Client: The target is an acyl-CoA dehydrogenase from Enterobacterales.

Target sequence: MKKLIIVFLLTIGTAVHAGDYKKSNGILSIFPEPDLAKFSINASHGDGYGVCEIEGKAISIGAEKGLRNQWVYNDQSSTCAVVISEQKNGTMKVITDKCENYCGVTAIGSFDGDYRKQ

Starting minibinder: NPGKLTKEELAEIAQGFVLALVQEKGLIELTPEEKDIVFKQVVEYLKEQGLLPSVTLEEIEEAVKTAFELGKQVIELKKRLAREQ

The two are predicted to dock like this:
Amino acid sequence: MKKLIIVFLLTIGTAVHAGDYKKSNGILSIFPEPDLAKFSINASHGDGYGVCEIEGKAISIGAEKGLRNQWVYNDQSSTCAVVISEQKNGTMKVITDKCENYCGVTAIGSFDGDYRKQ
Amino acid sequence: NPGKLTKEELAEIAQGFVLALVQEKGLIELTPEEKDIVFKQVVEYLKEQGLLPSVTLEEIEEAVKTAFELGKQVIELKKRLAREQ
């Protein structure tokens, strides 16, 4: 059995708490499906005009020890990568790389952080 | 309709195989040999789905190459997460 097929089947139907998650200047909305999650993030540093905005479909990569779920998004037209990790306490940790094109200059880096369920 | 693939669909298939490998590797770096393995897996999958005639080997190779760079990037991000804990 191919590992890709196993990953999709095993991670499909894993309960993920859909909805809005917040940090002090950011909102993550996530809507899980069997093989992926639709998501959007709007964030800033709260001290300028700039915002970071991104949306897409993140592919499930299952859960490592210490996590409930993990998803990866890549903008096919760039090298921007977003990793969304559902932690055991129910928070969503977001870490990004090379996603500056989705940000106003004053907001660069504001995607990253811990988002908590509302 | 002969079951043709879009460029985006081929990229998604290649990404799926690479990210499954990344899940197995944990924090261990990907190797060039593993890229060749993923290429063969994608070809076999497309053959099984009846989709191989709709793409060239060069298109598959480019999709796998791009997906492999994402895989390396994801491993670096996972290492960053581990250092924060």
């Amino acid at each position: 059995m191919k590992k890709l097929i196993i990953v999709f089947l095993l991670t499909i139907g894993t309960a993920v708490h859909a909805g809005d998650y917040k940090k002090s200047n950011g909102i993550l909305s996530i809507f899980p499906e069997p093989d992926l999650a639709k998501f959007s993030i709007n964030a800033s540093h709260g001290d300028g005009y700039g915002v970071c905005e991104i949306e897409g479909k993140a592919i499930s990569i299952g859960a490592e020890k210490g996590l409930r779920n993990q998803w990866v998004y890549n903008d096919q037209s760039s090298t921007c990568a977003v990793v969304i990790s559902e932690q055991k306490n129910g928070t969503m940790k977001v870490i990004t790389d090379k996603c500056e094109n989705y940000c106003g200059v004053t907001a660069i880096g504001s995607f990253d952080g811990d988002y908590r369920k509302q | 309709n002969p079951g043709k693939l879009t460029k985006e669909e081929l990229a998604e298939i290649a990404q799926g195989f690479v990210l499954a490998l990344v899940q197995e590797k944990g924090l261990i770096e990907l190797t060039p040999e593993e890229k060749d393995i993923v290429f063969k897996q994608v070809v076999e999958y497309l053959k099984e789905q009846g989709l191989l005639p709709s793409v060239t080997l060069e298109e598959i190779e480019e999709a796998v190459k791009t997906a492999f760079e994402l895989g390396k990037q994801v491993i670096e991000l996972k290492k960053r997460l581990a250092r924060e804990q």

Consultant: Every structure and binding effect discussed here is a prediction, and none is measured.

Client: With E44->H in the binder's second helix, is binding tightened or loosened?

Consultant: Neither, by the predictions. Glutamate and histidine both lack a lasting contact with the target. Binder Q23 loses its hydrogen bond to the backbone of target I61 at no evident cost. The starting design remains the current lead.

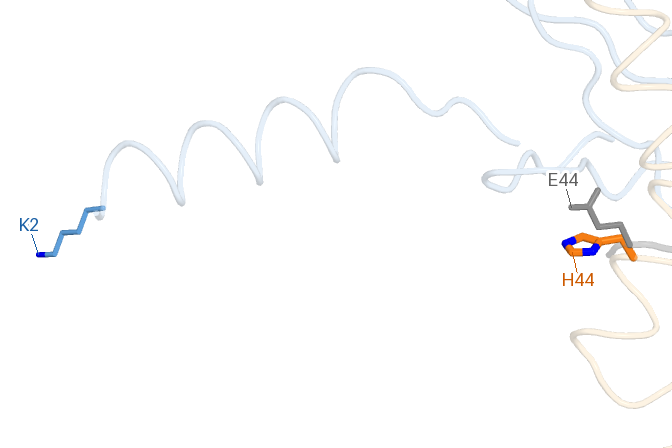
E44->H near target K2, with the old side chain gray, the new one orange and target residues blue. Each close-up shows one of several predicted models, with close polar atoms joined by dashes; the description keeps to bonds found in a majority of the models.

Client: Does K78->H, in the third helix, give a tighter hold?

Consultant: Seemingly not; the predicted grip stays similar. Lysine forms a salt bridge with target E64, whereas the shorter, mostly neutral histidine only grazes target E64 and Q70. The binder shifts, and its Q23 trades packing against target I61 for a hydrogen bond to the backbone of target A63, perhaps compensating. K78 stays.

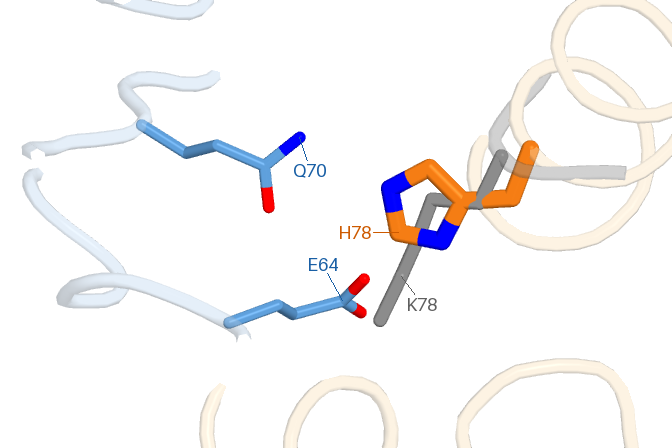
K78->H with target E64 and Q70.

Client: Does F17->M, in the first helix, weaken or strengthen the grip?

Consultant: Neither, in the model. Neither residue engages the target steadily. Binder K78 settles against target E64 while binder Q23 loses its backbone hydrogen bond, and the change is dropped.

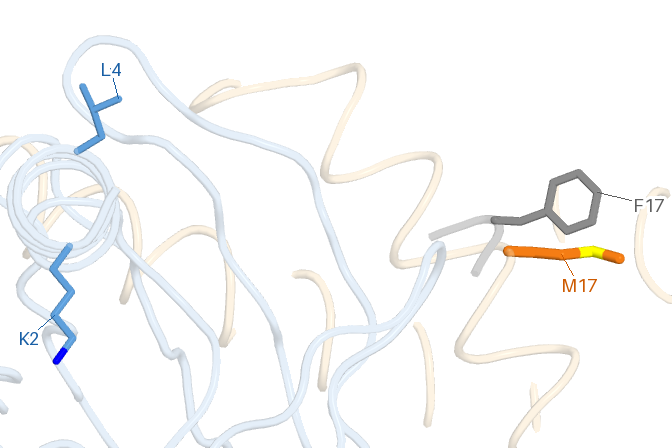
F17->M with target K2 and L4.

Client: Does the E44->Y variant bind more tightly than the current lead?

Consultant: No, computed binding is essentially unchanged. Like histidine, tyrosine finds no regular partner on the target, suggesting that this position lies outside the interface. E44 stays.

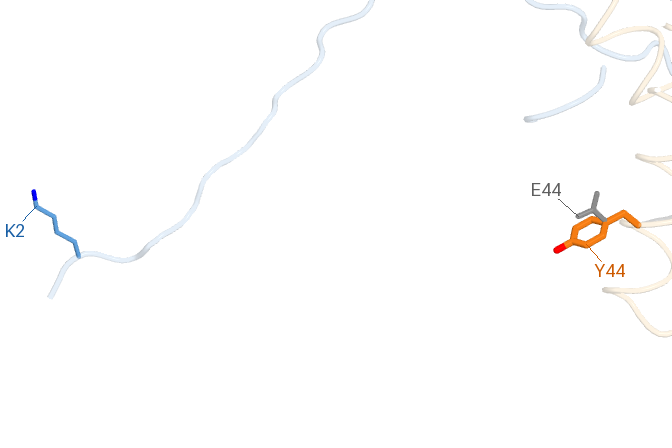
E44->Y with target K2.

Client: Is L77->Q, in the third helix, a gain in affinity?

Consultant: No, predicted affinity falls sharply. Leucine nestles against target V83, I95, T96 and D97, on the strands. With glutamine, the binder cannot be placed reliably, so its contacts are unknown. A polar amide probably suits the greasy valine and isoleucine poorly. L77 stays.

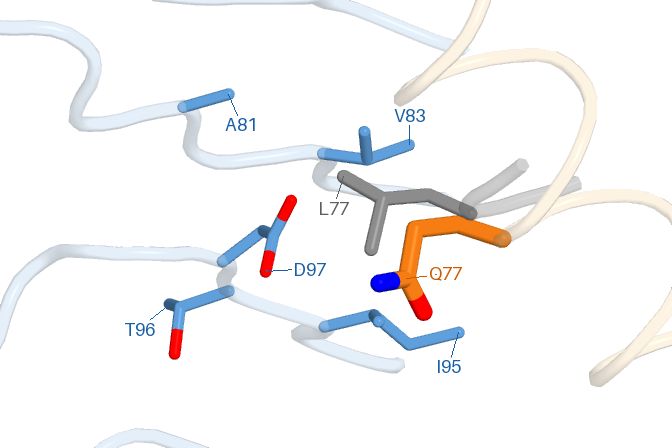
L77->Q with target A81, V83, I95, T96 and D97.

Client: With L70->F, also in the third helix, is binding tightened or loosened?

Consultant: Tightened, by the look of the prediction. Leucine touches target V72 and N74; phenylalanine keeps both and also reaches Y73 and A81. Its broad, flat ring seems to cover this patch more fully. This variant becomes the current lead.

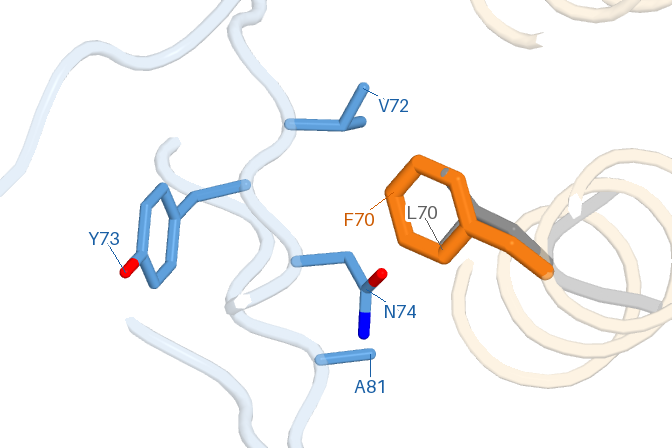
L70->F with target V72, Y73, N74 and A81.

Client: Does Q23->W, in the first helix, make the binder hold on more tightly?

Consultant: Seemingly not; the modelled grip loosens. Tryptophan preserves the hydrogen bond to the backbone of target I61 but loses glutamine's packing against that residue. The rigid indole may be unable to do both, so Q23 stays.

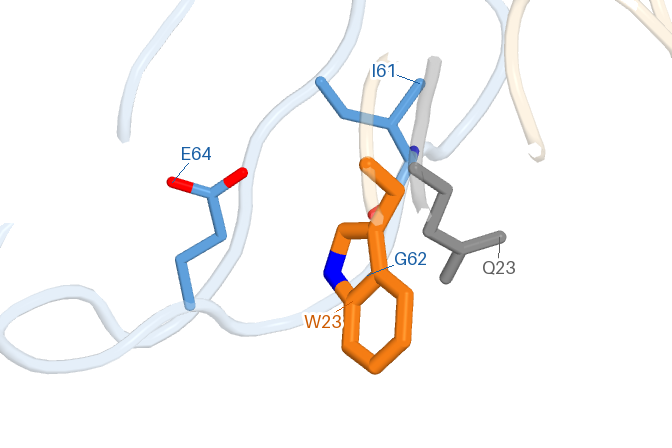
Q23->W with target I61, G62 and E64.

Client: Does T66->F, in the third helix, weaken or strengthen the grip?

Consultant: It is predicted to strengthen it. Threonine makes no lasting contact, while phenylalanine lies against Q76 in a target loop, probably thanks to its longer reach. Binder L77 loses touch with target A81, but the change joins F70 in the current lead.

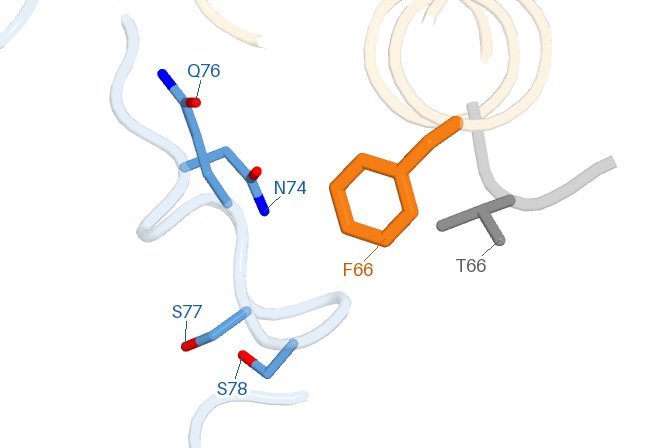
T66->F with target N74, Q76, S77 and S78.

Client: Does E12->Q, in the first helix, give tighter binding than the current lead?

Consultant: No, expected binding is about the same. Both side chains only brush target Q76, so the charge appears to matter little. E12 stays.

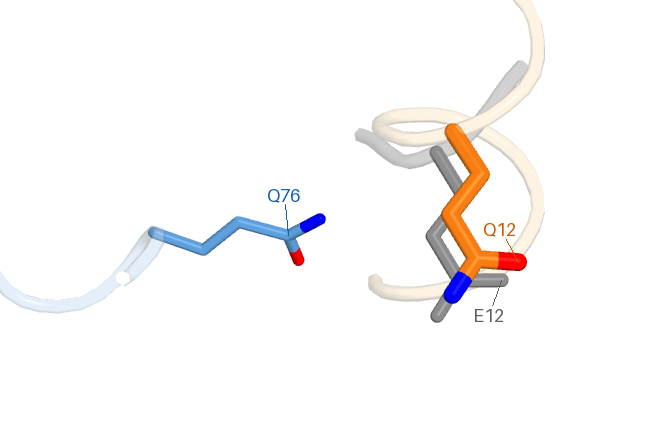
E12->Q with target Q76.

Client: Is F70->M a gain in affinity?

Consultant: No, it greatly reduces computed affinity. Methionine retains target N74 but lets go of V72, Y73 and A81. Binder L19 and L81 also part from target V72 and I95, respectively. New contacts, binder Y45 with target K2 and binder Q73 with target D97, do not make up for it. A flexible hydrophobic chain apparently cannot replace the ring, and F70 stays.

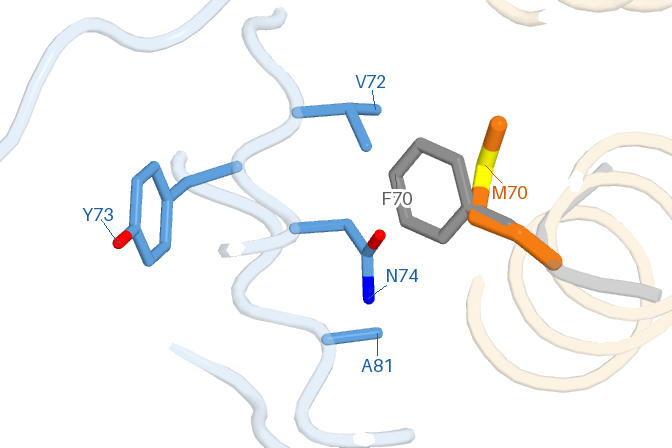
F70->M with target V72, Y73, N74 and A81.

Client: With F66->Q, is binding tightened or loosened?

Consultant: Loosened, in the prediction. Glutamine fails to hold the ring's contact with target Q76, suggesting that length alone is not enough. Although binder Q15 gains a hydrogen bond to target N74, the current lead keeps F66.

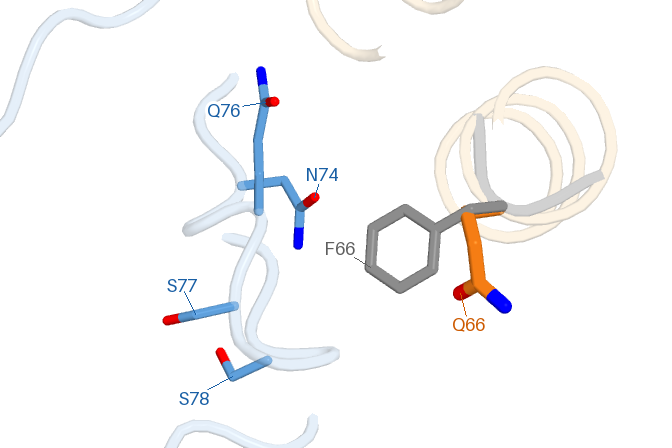
F66->Q with target N74, Q76, S77 and S78.

Client: Does the F70->H variant hold on more tightly?

Consultant: Seemingly not; its predicted grip is far looser. Of phenylalanine's target partners, histidine keeps only N74. Binder L19 gains target I61 and binder L77 gains target A81, while binder K78 loses its packing against target E64. A smaller, more polar ring seems a poor match for this patch, so F70 stays.

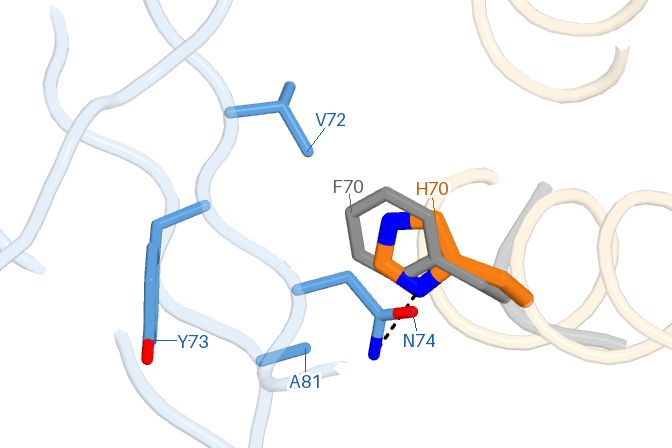
F70->H with target V72, Y73, N74 and A81.

Client: Does R80->N, late in the third helix, weaken or strengthen the grip?

Consultant: It weakens the modelled grip. Arginine touches target I95 and hydrogen-bonds to the backbone of target T96 in the starting design, but in this round neither it nor asparagine has a steady partner. The contacts do not explain the loss, though asparagine is generally a poorer helix former. R80 stays.

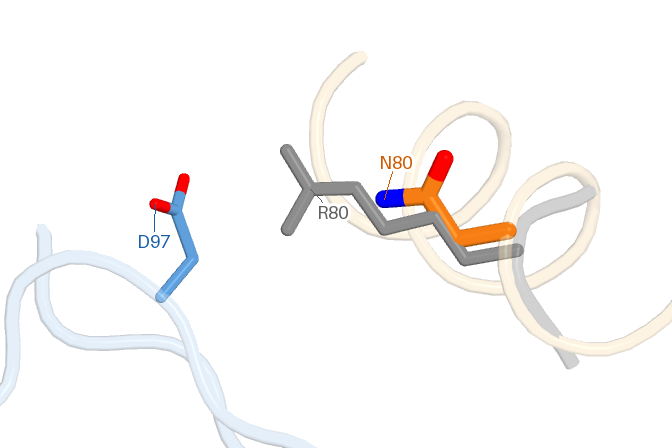
R80->N with target D97.

Client: Does A67->N, in the third helix, give tighter binding than the current lead?

Consultant: Yes, it is predicted to bind more tightly. Alanine has no lasting contact, whereas asparagine hydrogen-bonds to target Q76, the loop residue that binder F66 rests against. That bond plausibly helps secure the loop. Binder L19 also gains contact with target I61, and binder L77 with target A81. N67 is carried forward with F66 and F70.

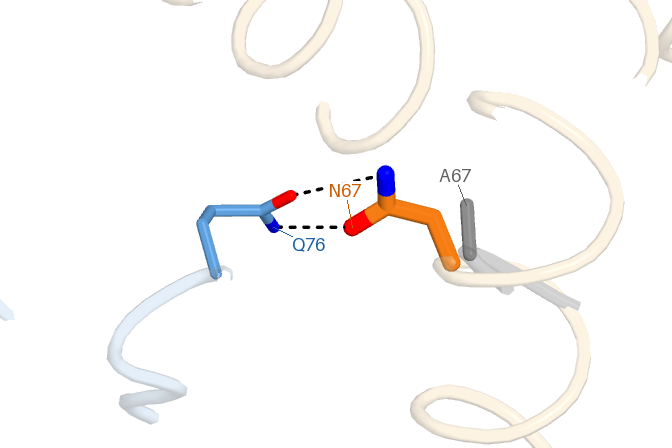
A67->N with target Q76.

Client: Is F70->S a gain in affinity?

Consultant: No, expected affinity drops steeply. Serine hydrogen-bonds to target N74 but gives up all the ring's packing, probably leaving the patch uncovered. Binder Q15 and Q73 gain contact with target I59 and D97, respectively, and binder R80 bonds to the backbone of target T96, without offsetting the loss. F70 stays.

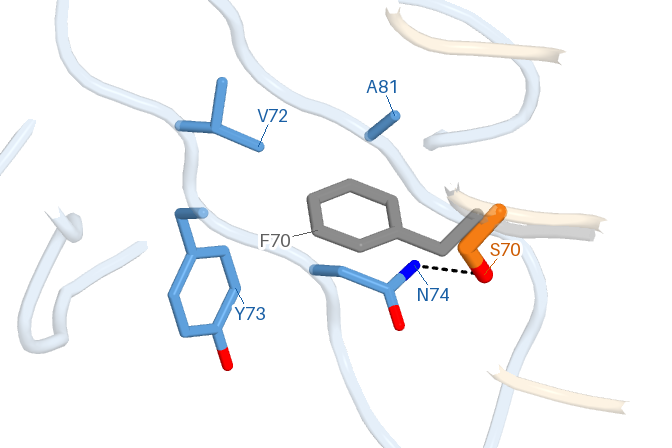
F70->S with target V72, Y73, N74 and A81.

Client: With F66->Q, now that binder N67 is present, is binding tightened or loosened?

Consultant: Loosened again, by the predictions. Glutamine once more loses the ring's contact with target Q76. The neighbouring asparagine apparently does not make the ring dispensable, so F66 stays.

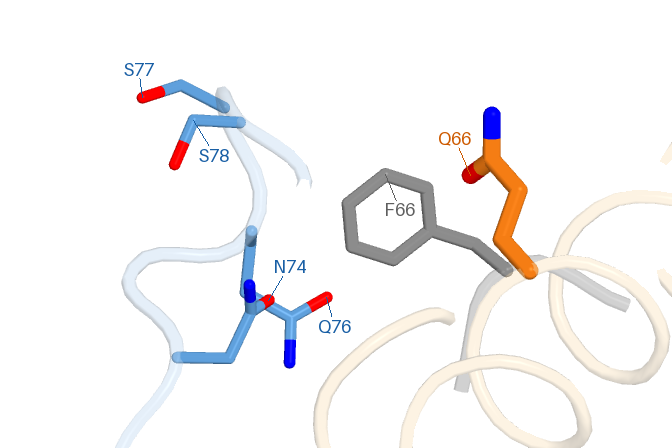
F66->Q with target N74, Q76, S77 and S78.

Client: Does Q15->M, in the first helix, give a tighter hold?

Consultant: Seemingly not; the computed grip stays similar. Glutamine skims target I59, N74 and Q76, and methionine skims only I59 and Q76, so its greasier chain probably buries little. Binder K78 picks up target Q70, but the change is not kept.

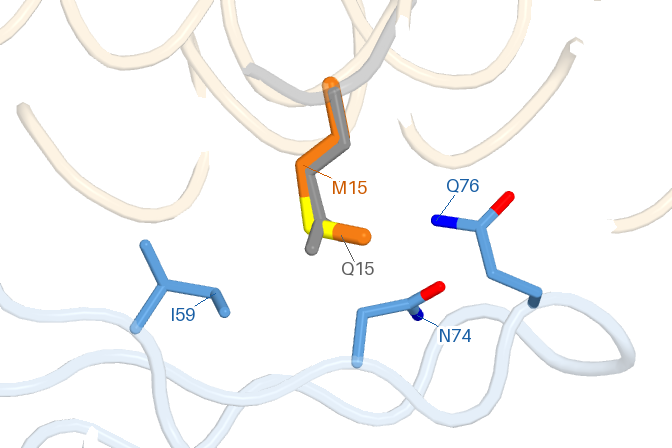
Q15->M with target I59, N74 and Q76.

Client: Which design comes out best overall?

Consultant: The one carrying L70->F, T66->F and A67->N. It is predicted to bind far better than the start, and its interface is modelled with confidence.

Its sequence: NPGKLTKEELAEIAQGFVLALVQEKGLIELTPEEKDIVFKQVVEYLKEQGLLPSVTLEEIEEAVKFNFEFGKQVIELKKRLAREQ

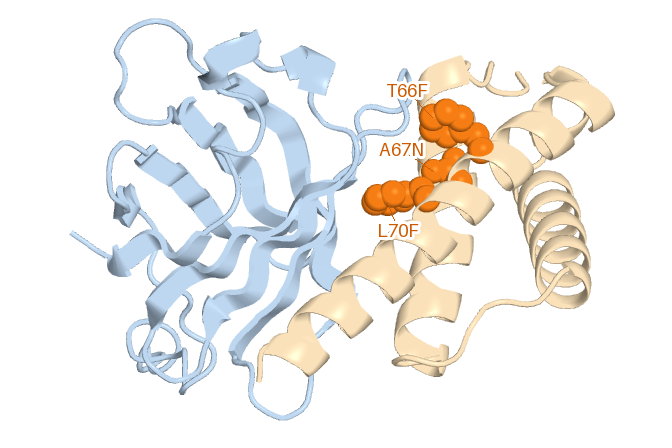
The whole final complex, with the target pale blue, the binder pale orange and side chains that differ from the start as orange spheres.

Client: What does this target want from a binder?

Consultant: The predictions favor a helix laying hydrophobic side chains across the target's strands. Binder F70 covers target V72, Y73, N74 and A81, and outperforms leucine, methionine, histidine and serine. Binder L77 covers target A81, V83 and I95 through D97. At target Q76, they favor a ring at binder position 66 beside a hydrogen-bonding asparagine at 67.

Around that core, binder Q23 rests against target I61, binder L19 and V74 meet target V72, and binder L81 meets target K93 and I95. Binder Q73 hydrogen-bonds to target T79 and D97, while binder K78 and E84 form salt bridges with target E64 and K93. Of these supporting binder positions, only 23 and 78 are varied, and 78 tolerates histidine.

The predictions argue most strongly against glutamine at binder position 77 and smaller or more polar residues at 70. They also disfavor glutamine at 66, tryptophan at 23 and asparagine at 80, while the changes tried at 12, 15, 17 and 44 make little difference.